Designing a binder for a bacterial DUF3788 domain-containing protein

Target sequence: MTEETSESPSRLLNPEPPSEAIVSAWLGKQAYSYWQRLGQWIDEHYPDVFNPEWLYGGKKHGWSLRYKKSKSFCTFVPEKNRFLLVIVFGKSEREKVDALQPNLSKPTQSAYDAAPTYTDGKWLLLEINSLSILKDVELLLSAKRKPKSVRSVF

Starting binder sequence: QKSLREVVLEKAERVKKYPFRTKEVEEFLEEVYDFVLDNPDDEDDSDIIFLYLRDLQYWLDKLEEKEEQQ

All structures and binding effects here are computed rather than measured, and may be mistaken.

Design 1. Can you help me understand how Ser3→Glu, Phe35→Gln, Ser46→Glu and Tyr58→Phe affect recognition of the target? Binder Ser3 and Phe35 only graze it, while in helix 3, Ser46 rests on target Trp123 and Tyr58 on target Ser6–Ser8. Prediction: recognition suffers greatly. No reliable bound structure emerges, so contacts cannot explain why. The starting binder remains the running best, the basis for further replacements.

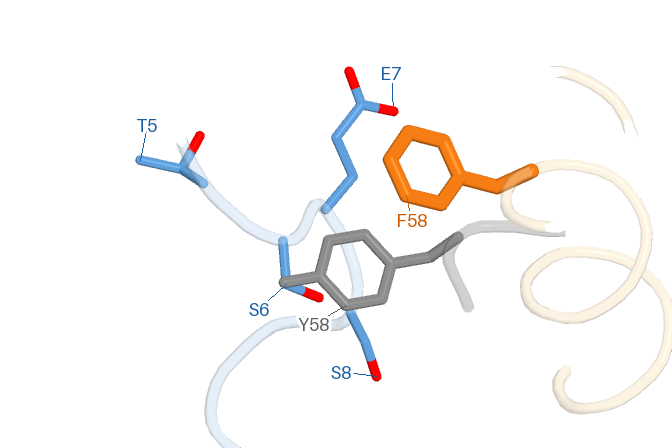
Tyr58→Phe beside target Ser6–Ser8, with old side chains gray, new ones orange and target residues blue. Only one of the repeated predictions is pictured each time, with dashes for its possible hydrogen bonds; the text goes by what most predictions agree on, which may be fewer bonds.

Design 2. Do Phe35→Met, Asp47→Glu and Leu51→Glu leave binding unchanged? Binder Phe35 brushes target Tyr56 and Gly57, Asp47 hydrogen-bonds to target Ser72 and Thr75, and Leu51 lies against target His61, Val77 and Val86. Prediction: no, binding goes down. The binder shifts and Met35 makes no lasting contact. Glu47 and Glu51 form salt bridges with target Arg66 and Arg11 respectively, but position 51 leaves both valines. Charge may suit that greasy patch poorly.

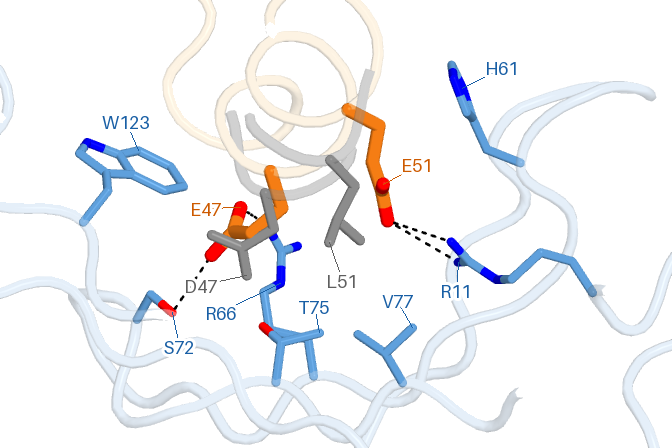
Asp47→Glu and Leu51→Glu with target Arg11, Arg66 and Val77.

Design 3. Are Lys2→Glu, Ser3→Ala and Leu53→His deleterious to binding? The backbone of binder Lys2 hydrogen-bonds to that of target Thr119, Ser3 skims the same loop, and Leu53 leans on target Tyr118. Prediction: yes, severely deleterious. The binder cannot be placed with confidence, leaving the cause unresolved.

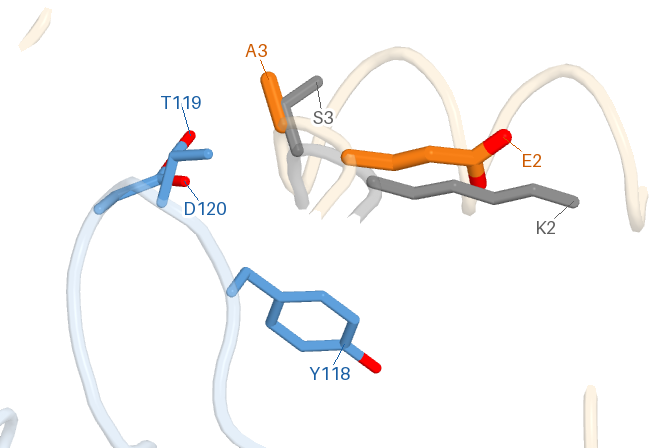
Lys2→Glu and Ser3→Ala beside target Tyr118–Asp120.

Design 4. Should Gln1→Met, Asp47→Glu and Tyr52→Met be considered a gain-of-binding combination? Binder Gln1 and Tyr52 hydrogen-bond to the backbones of target Thr117 and Gly57 respectively, and Asp47 to target Ser72 and Thr75. Prediction: yes, a large gain. Met1 lies along target Thr117–Thr119 and Met52 against target His61. The longer Glu47 keeps the Ser72 bond, pairs with target Arg66 and touches target Trp123. That reach may help, though it did not rescue design 2. All three replacements enter the running best.

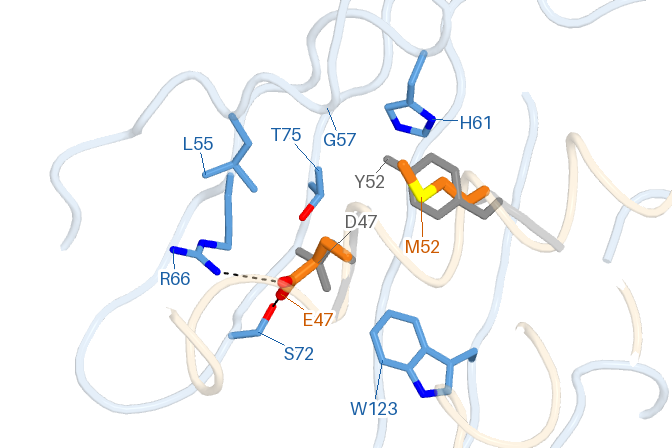
Asp47→Glu and Tyr52→Met with target His61, Arg66, Ser72 and Trp123.

Design 5. How would you characterise the outcome of Phe28→Leu, Leu51→Gln, Arg54→His and Tyr58→Arg? Binder Phe28 touches target Lys60, Leu51 target His61 and Val77, and Tyr58 target Ser6–Pro9, while Arg54 pairs with target Glu79. Prediction: greatly impaired binding. Gln51 hydrogen-bonds to target Arg11 and Ser64, but Leu28 and Arg58 scarcely reach the target, and His54 touches only target Leu125. The new bonds probably cannot repay the lost packing.

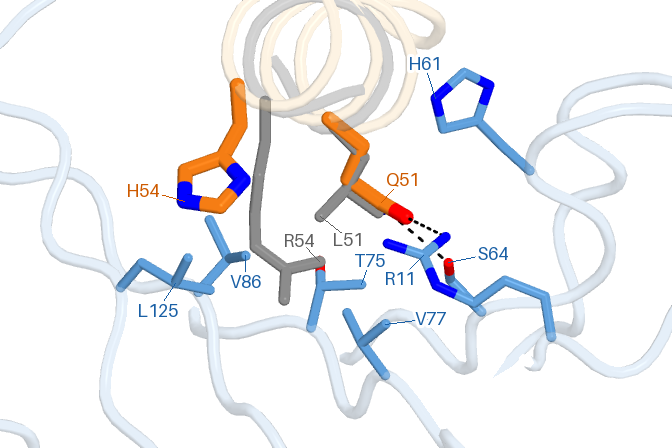
Leu51→Gln and Arg54→His with target Arg11, Ser64 and Leu125.

Design 6. Is binding worse or better with Val7→Ala, Phe28→Ser and Ile48→Val? These binder residues, one in each helix, rest respectively on target Tyr118, Lys60 and the Leu55 region. Prediction: better. Each smaller residue keeps that contact. The Ser28 backbone bonds to target His61, and binder Met52 now reaches target Gly57. Less bulk may let the helices settle closer. All three replacements join the running best.

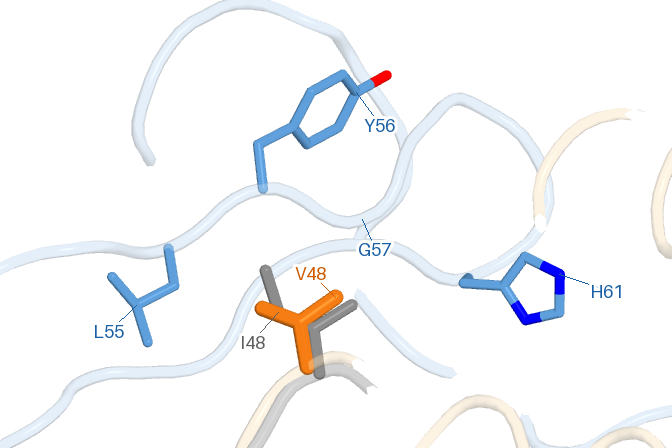
Ile48→Val beside target Leu55–Gly57 and His61.

Design 7. I wonder what Lys2→Leu, Leu51→Tyr, Arg54→Glu and Trp59→Tyr do to recognition? Binder Lys2 bonds through its backbone to target Thr119, Leu51 touches target Arg11 and Val77, Arg54 pairs with target Glu79, and Trp59 has no stable partner. Prediction: recognition suffers badly. Leu2 keeps the backbone bond, and Tyr51 and Tyr59 hydrogen-bond to target Ser64 and Lys60 respectively. However, the Val77 contact and Glu79 pairing vanish, as does binder Glu27's salt bridge to Lys60. Those losses plausibly outweigh the gains.

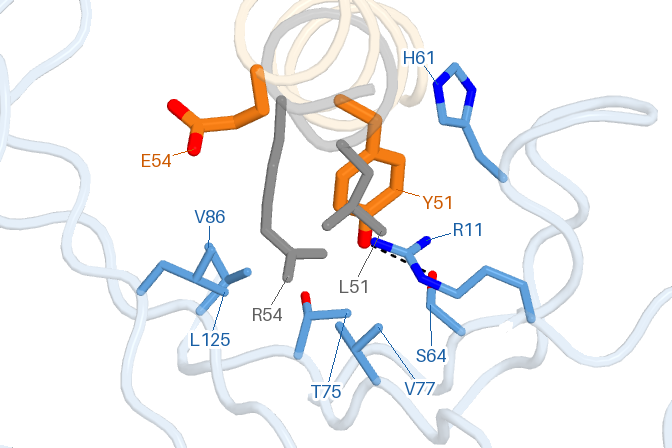
Leu51→Tyr and Arg54→Glu with target Ser64, Val77 and Leu125.

Design 8. Is binding left unchanged by Arg21→Leu, Glu43→Ala, Arg54→Lys and Asp61→Lys? Of these binder residues, only Arg54 steadily meets the target, touching its Leu125 and Glu79 but lying near its positively charged Arg11 and Arg82. Prediction: no, binding goes up. Lys54 keeps only the Leu125 contact, and the other three stay clear. Binder Glu31 gains hydrogen bonds to target His61, and binder Trp59 reaches target Pro9. Reduced repulsion may contribute, though His54 and Glu54 also escaped it in designs that fell. The running best takes all four replacements.

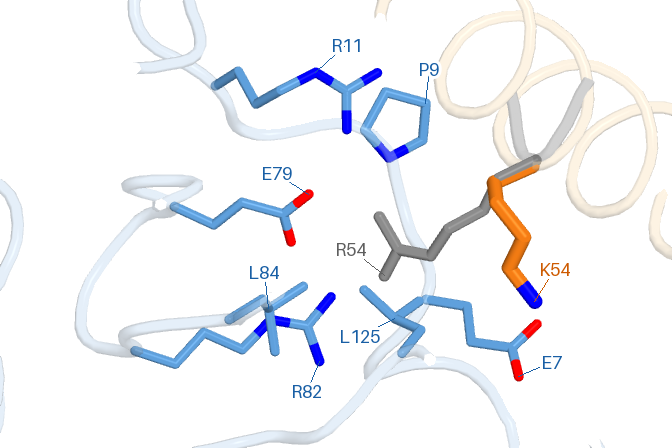
Arg54→Lys among target Arg11, Glu79, Arg82 and Leu125.

Design 9. Are Met1→Gln, Glu27→Asp, Glu31→Leu and Trp59→Asp deleterious? Binder Met1 covers target Thr117–Thr119 and Trp59 touches target Pro9. In helix 2, Glu27 pairs with target Lys60, and Glu31 hydrogen-bonds to the backbone of target Lys59–His61. Prediction: yes, deleterious. Gln1 gives up Thr117, both aspartates lose contact, and Leu31 merely grazes the loop. Leucine's side chain cannot hydrogen-bond and aspartate is shorter than glutamate, which probably loosens this grip.

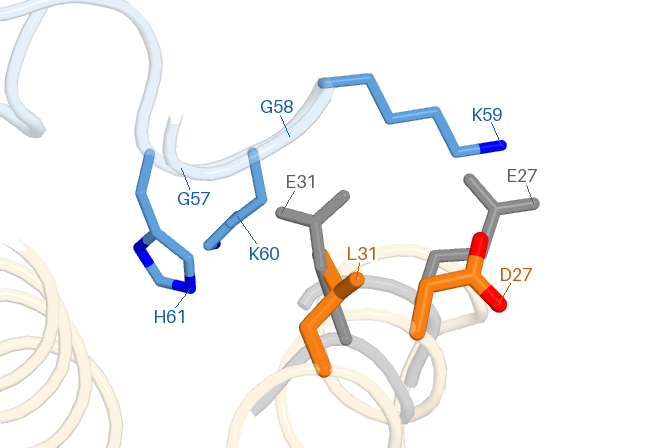
Glu31→Leu and Glu27→Asp beside target Gly57–His61.

Design 10. Do Glu27→Val, Glu31→Ile and Asp55→Glu make a gain-of-binding variant? Binder Glu27 and Glu31 hold the target's Lys60 loop, and Asp55 pairs with target Arg11. Prediction: no, it loses a great deal. Val27 and Ile31 touch the loop without polar bonds, and Glu55 trades Arg11 for a hydrogen bond to target His61. Although binder Glu24 now pairs with Lys60, packing seems a poor substitute for the original bonds.

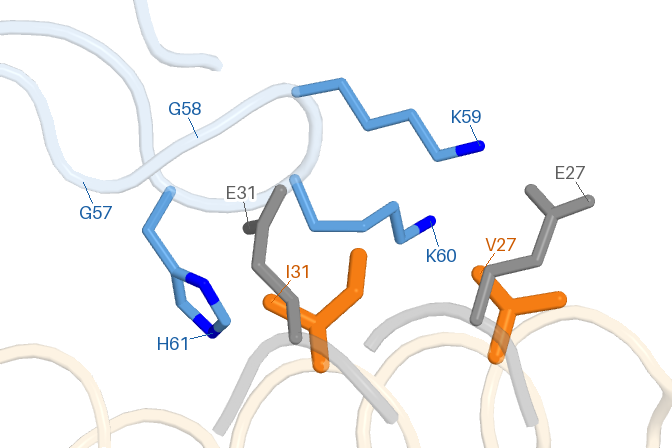
Glu31→Ile and Glu27→Val beside target Lys59–His61.

Design 11. How would you describe the outcome of Ser3→Thr, Phe35→Ile and Glu47→Asp? Binder Ser3 and Phe35 are at the fringe of the interface, while Glu47 engages target Arg66, Ser72 and Trp123. Prediction: impaired binding. Thr3 touches target Thr119 and Ile35 nothing steadily. Asp47 keeps Arg66 and Trp123 but bonds to target Thr75 instead of Ser72, and binder Glu31 loses its bonds to target His61. Together with design 4, this hints at a preference for glutamate at 47.

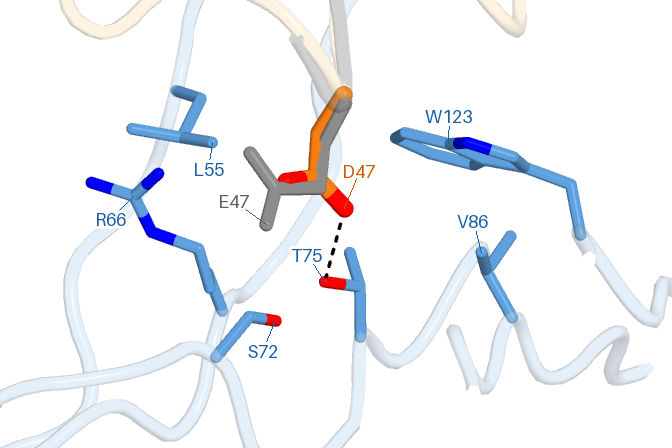
Glu47→Asp with target Arg66, Ser72, Thr75 and Trp123.

Design 12. Is binding worse or better with Asp44→Tyr, Phe50→Trp and Lys54→Phe? Binder Asp44, in the loop before helix 3, pairs with target Arg66 and Lys68. Phe50 sits on target Val86, Trp123 and Leu125, and Lys54 also touches Leu125. Prediction: much worse. Trp50 and Phe54 keep the same partners, but Tyr44 loses contact. Removing that charge is a likely cost, even with binder Asp45 stepping in at Arg66.

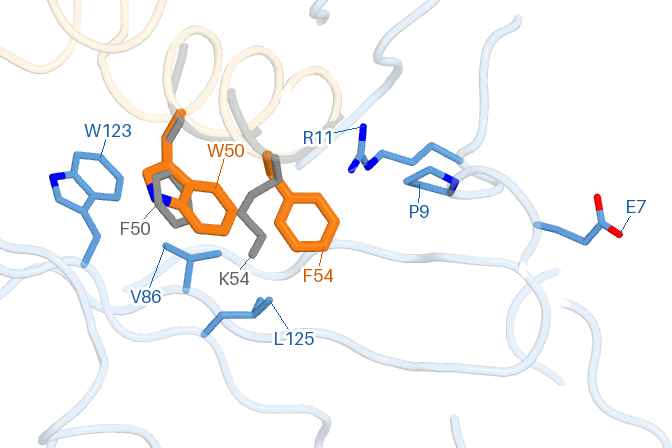
Phe50→Trp and Lys54→Phe with target Val86, Trp123 and Leu125.

Design 13. Could you explain how Lys2→Leu, Leu4→Phe, Ala7→Ile and Lys61→Arg affect recognition? Binder Lys2 bonds to target Thr119, Leu4 nestles against target Tyr118 and Trp123, Ala7 touches Tyr118, and Lys61 has no steady partner. Prediction: recognition suffers sharply. No trustworthy complex results, so crowding around Tyr118 by the larger side chains is only a guess.

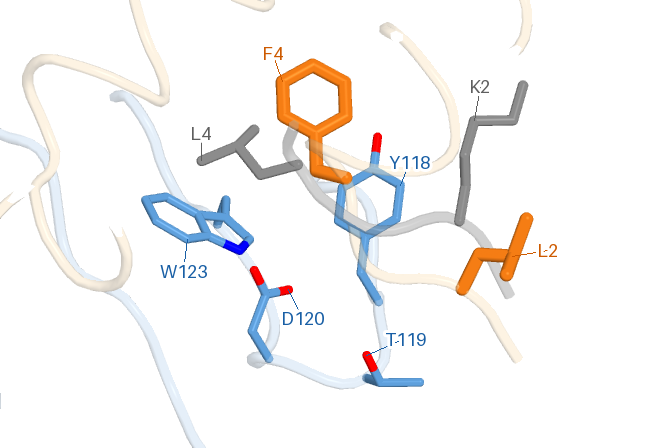
Leu4→Phe and Lys2→Leu with target Tyr118, Thr119 and Trp123.

Design 14. Does binding stay unchanged with Leu4→Phe, Glu27→Arg and Leu53→Met? Binder Leu4 and Leu53 both touch target Tyr118, and Glu27 pairs with target Lys60. Prediction: no, it drops steeply. The binder's placement is again uncertain. Phe4 recurs from design 13 and may be too bulky, but Arg27 could also repel Lys60.

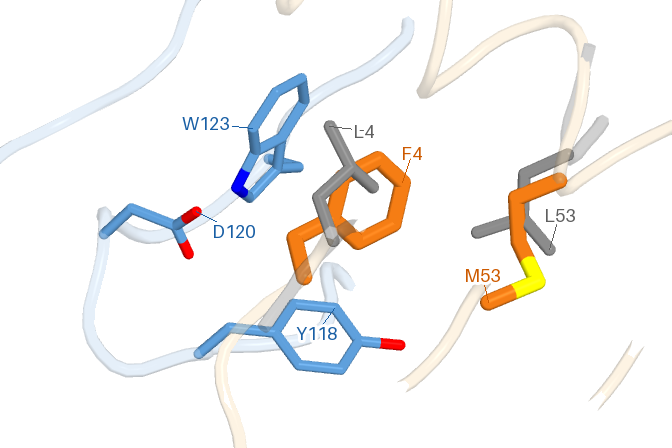
Leu4→Phe and Leu53→Met with target Tyr118 and Trp123.

Design 15. Would Glu31→Gln, Glu47→Met, Phe50→Met and Leu51→Tyr be deleterious? Binder Glu31 grips the target's Lys60 loop, Glu47 pairs with target Arg66, and Phe50 and Leu51 cover target Val86 and Val77 respectively. Prediction: yes, strongly so. There is no dependable structure to inspect, but losing two charges while reshaping the hydrophobic centre could account for it.

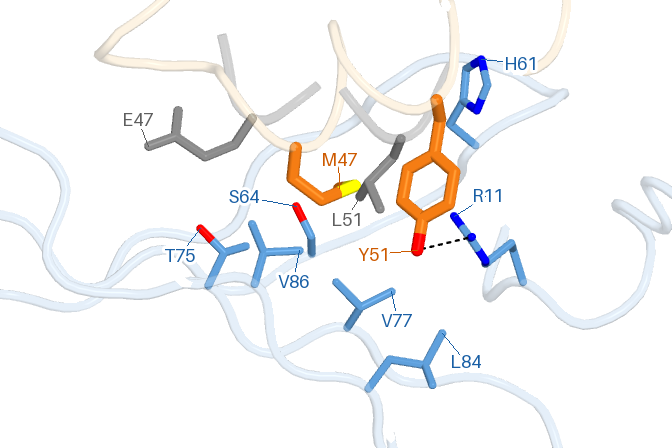
Glu47→Met and Leu51→Tyr with target Arg11, Thr75 and Val77.

Design 16. Should Met1→Thr, Ser3→Tyr and Val48→Thr count as a gain of binding? Binder Met1 lies along target Thr117–Thr119, Ser3 brushes that loop, and Val48 touches target Leu55. Prediction: no, a large loss. The binding arrangement is too uncertain to show why, though both threonines bring hydroxyls to positions where hydrophobic side chains packed.

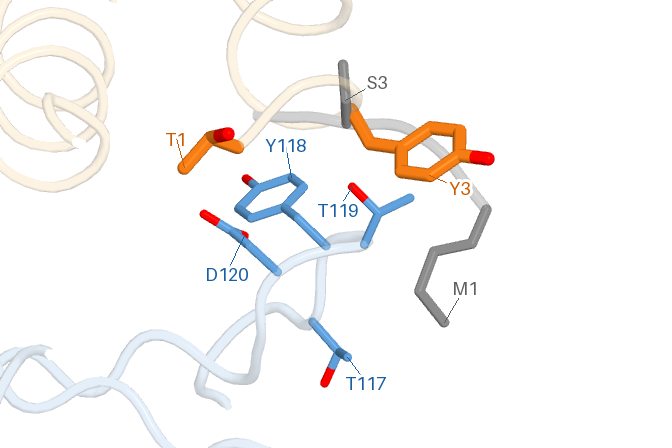
Met1→Thr and Ser3→Tyr laid onto the earlier design's pose, beside target Thr117–Asp120.

The best overall is design 8, which carries the replacements from designs 4, 6 and 8 and is predicted to bind far better than the start.

Final binder sequence: MKSLREAVLEKAERVKKYPFLTKEVEESLEEVYDFVLDNPDDADDSEVIFLMLKDLQYWLKKLEEKEEQQ

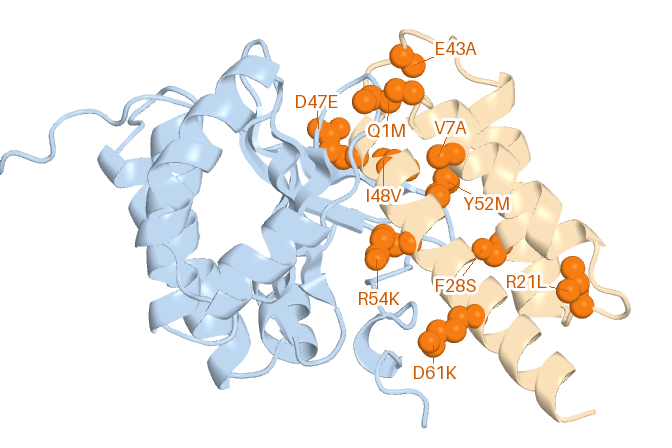
The final complex, with the target pale blue, the binder pale orange and side chains that differ from the start as orange spheres.

What does this target want? Replacements always came in groups, so individual preferences are inferences. The predictions favor a hydrophobic centre on binder helix 3: Phe50 on target Val86, Trp123 and Leu125, Leu51 on target Val77, and Met52 on target His61. Around it they favor acidic binder residues: Asp44 and Glu47 at target Arg66, Asp55 at target Arg11, and Glu27 and Glu31 at the target's Lys60 loop. Binder Met1, Leu4, Ala7 and Leu53 supply nonpolar packing around target Tyr118, beside the backbone bond from Lys2. Small side chains appear to suit binder positions 28 and 48, and lysine position 54.

The predictions disfavor polar or aromatic residues at binder position 51, extra bulk at 4, and removing the acids at 27, 31, 44 or 47. Every design that altered binder Ser3 or Phe35 also fared worse, which their slight contacts do not explain.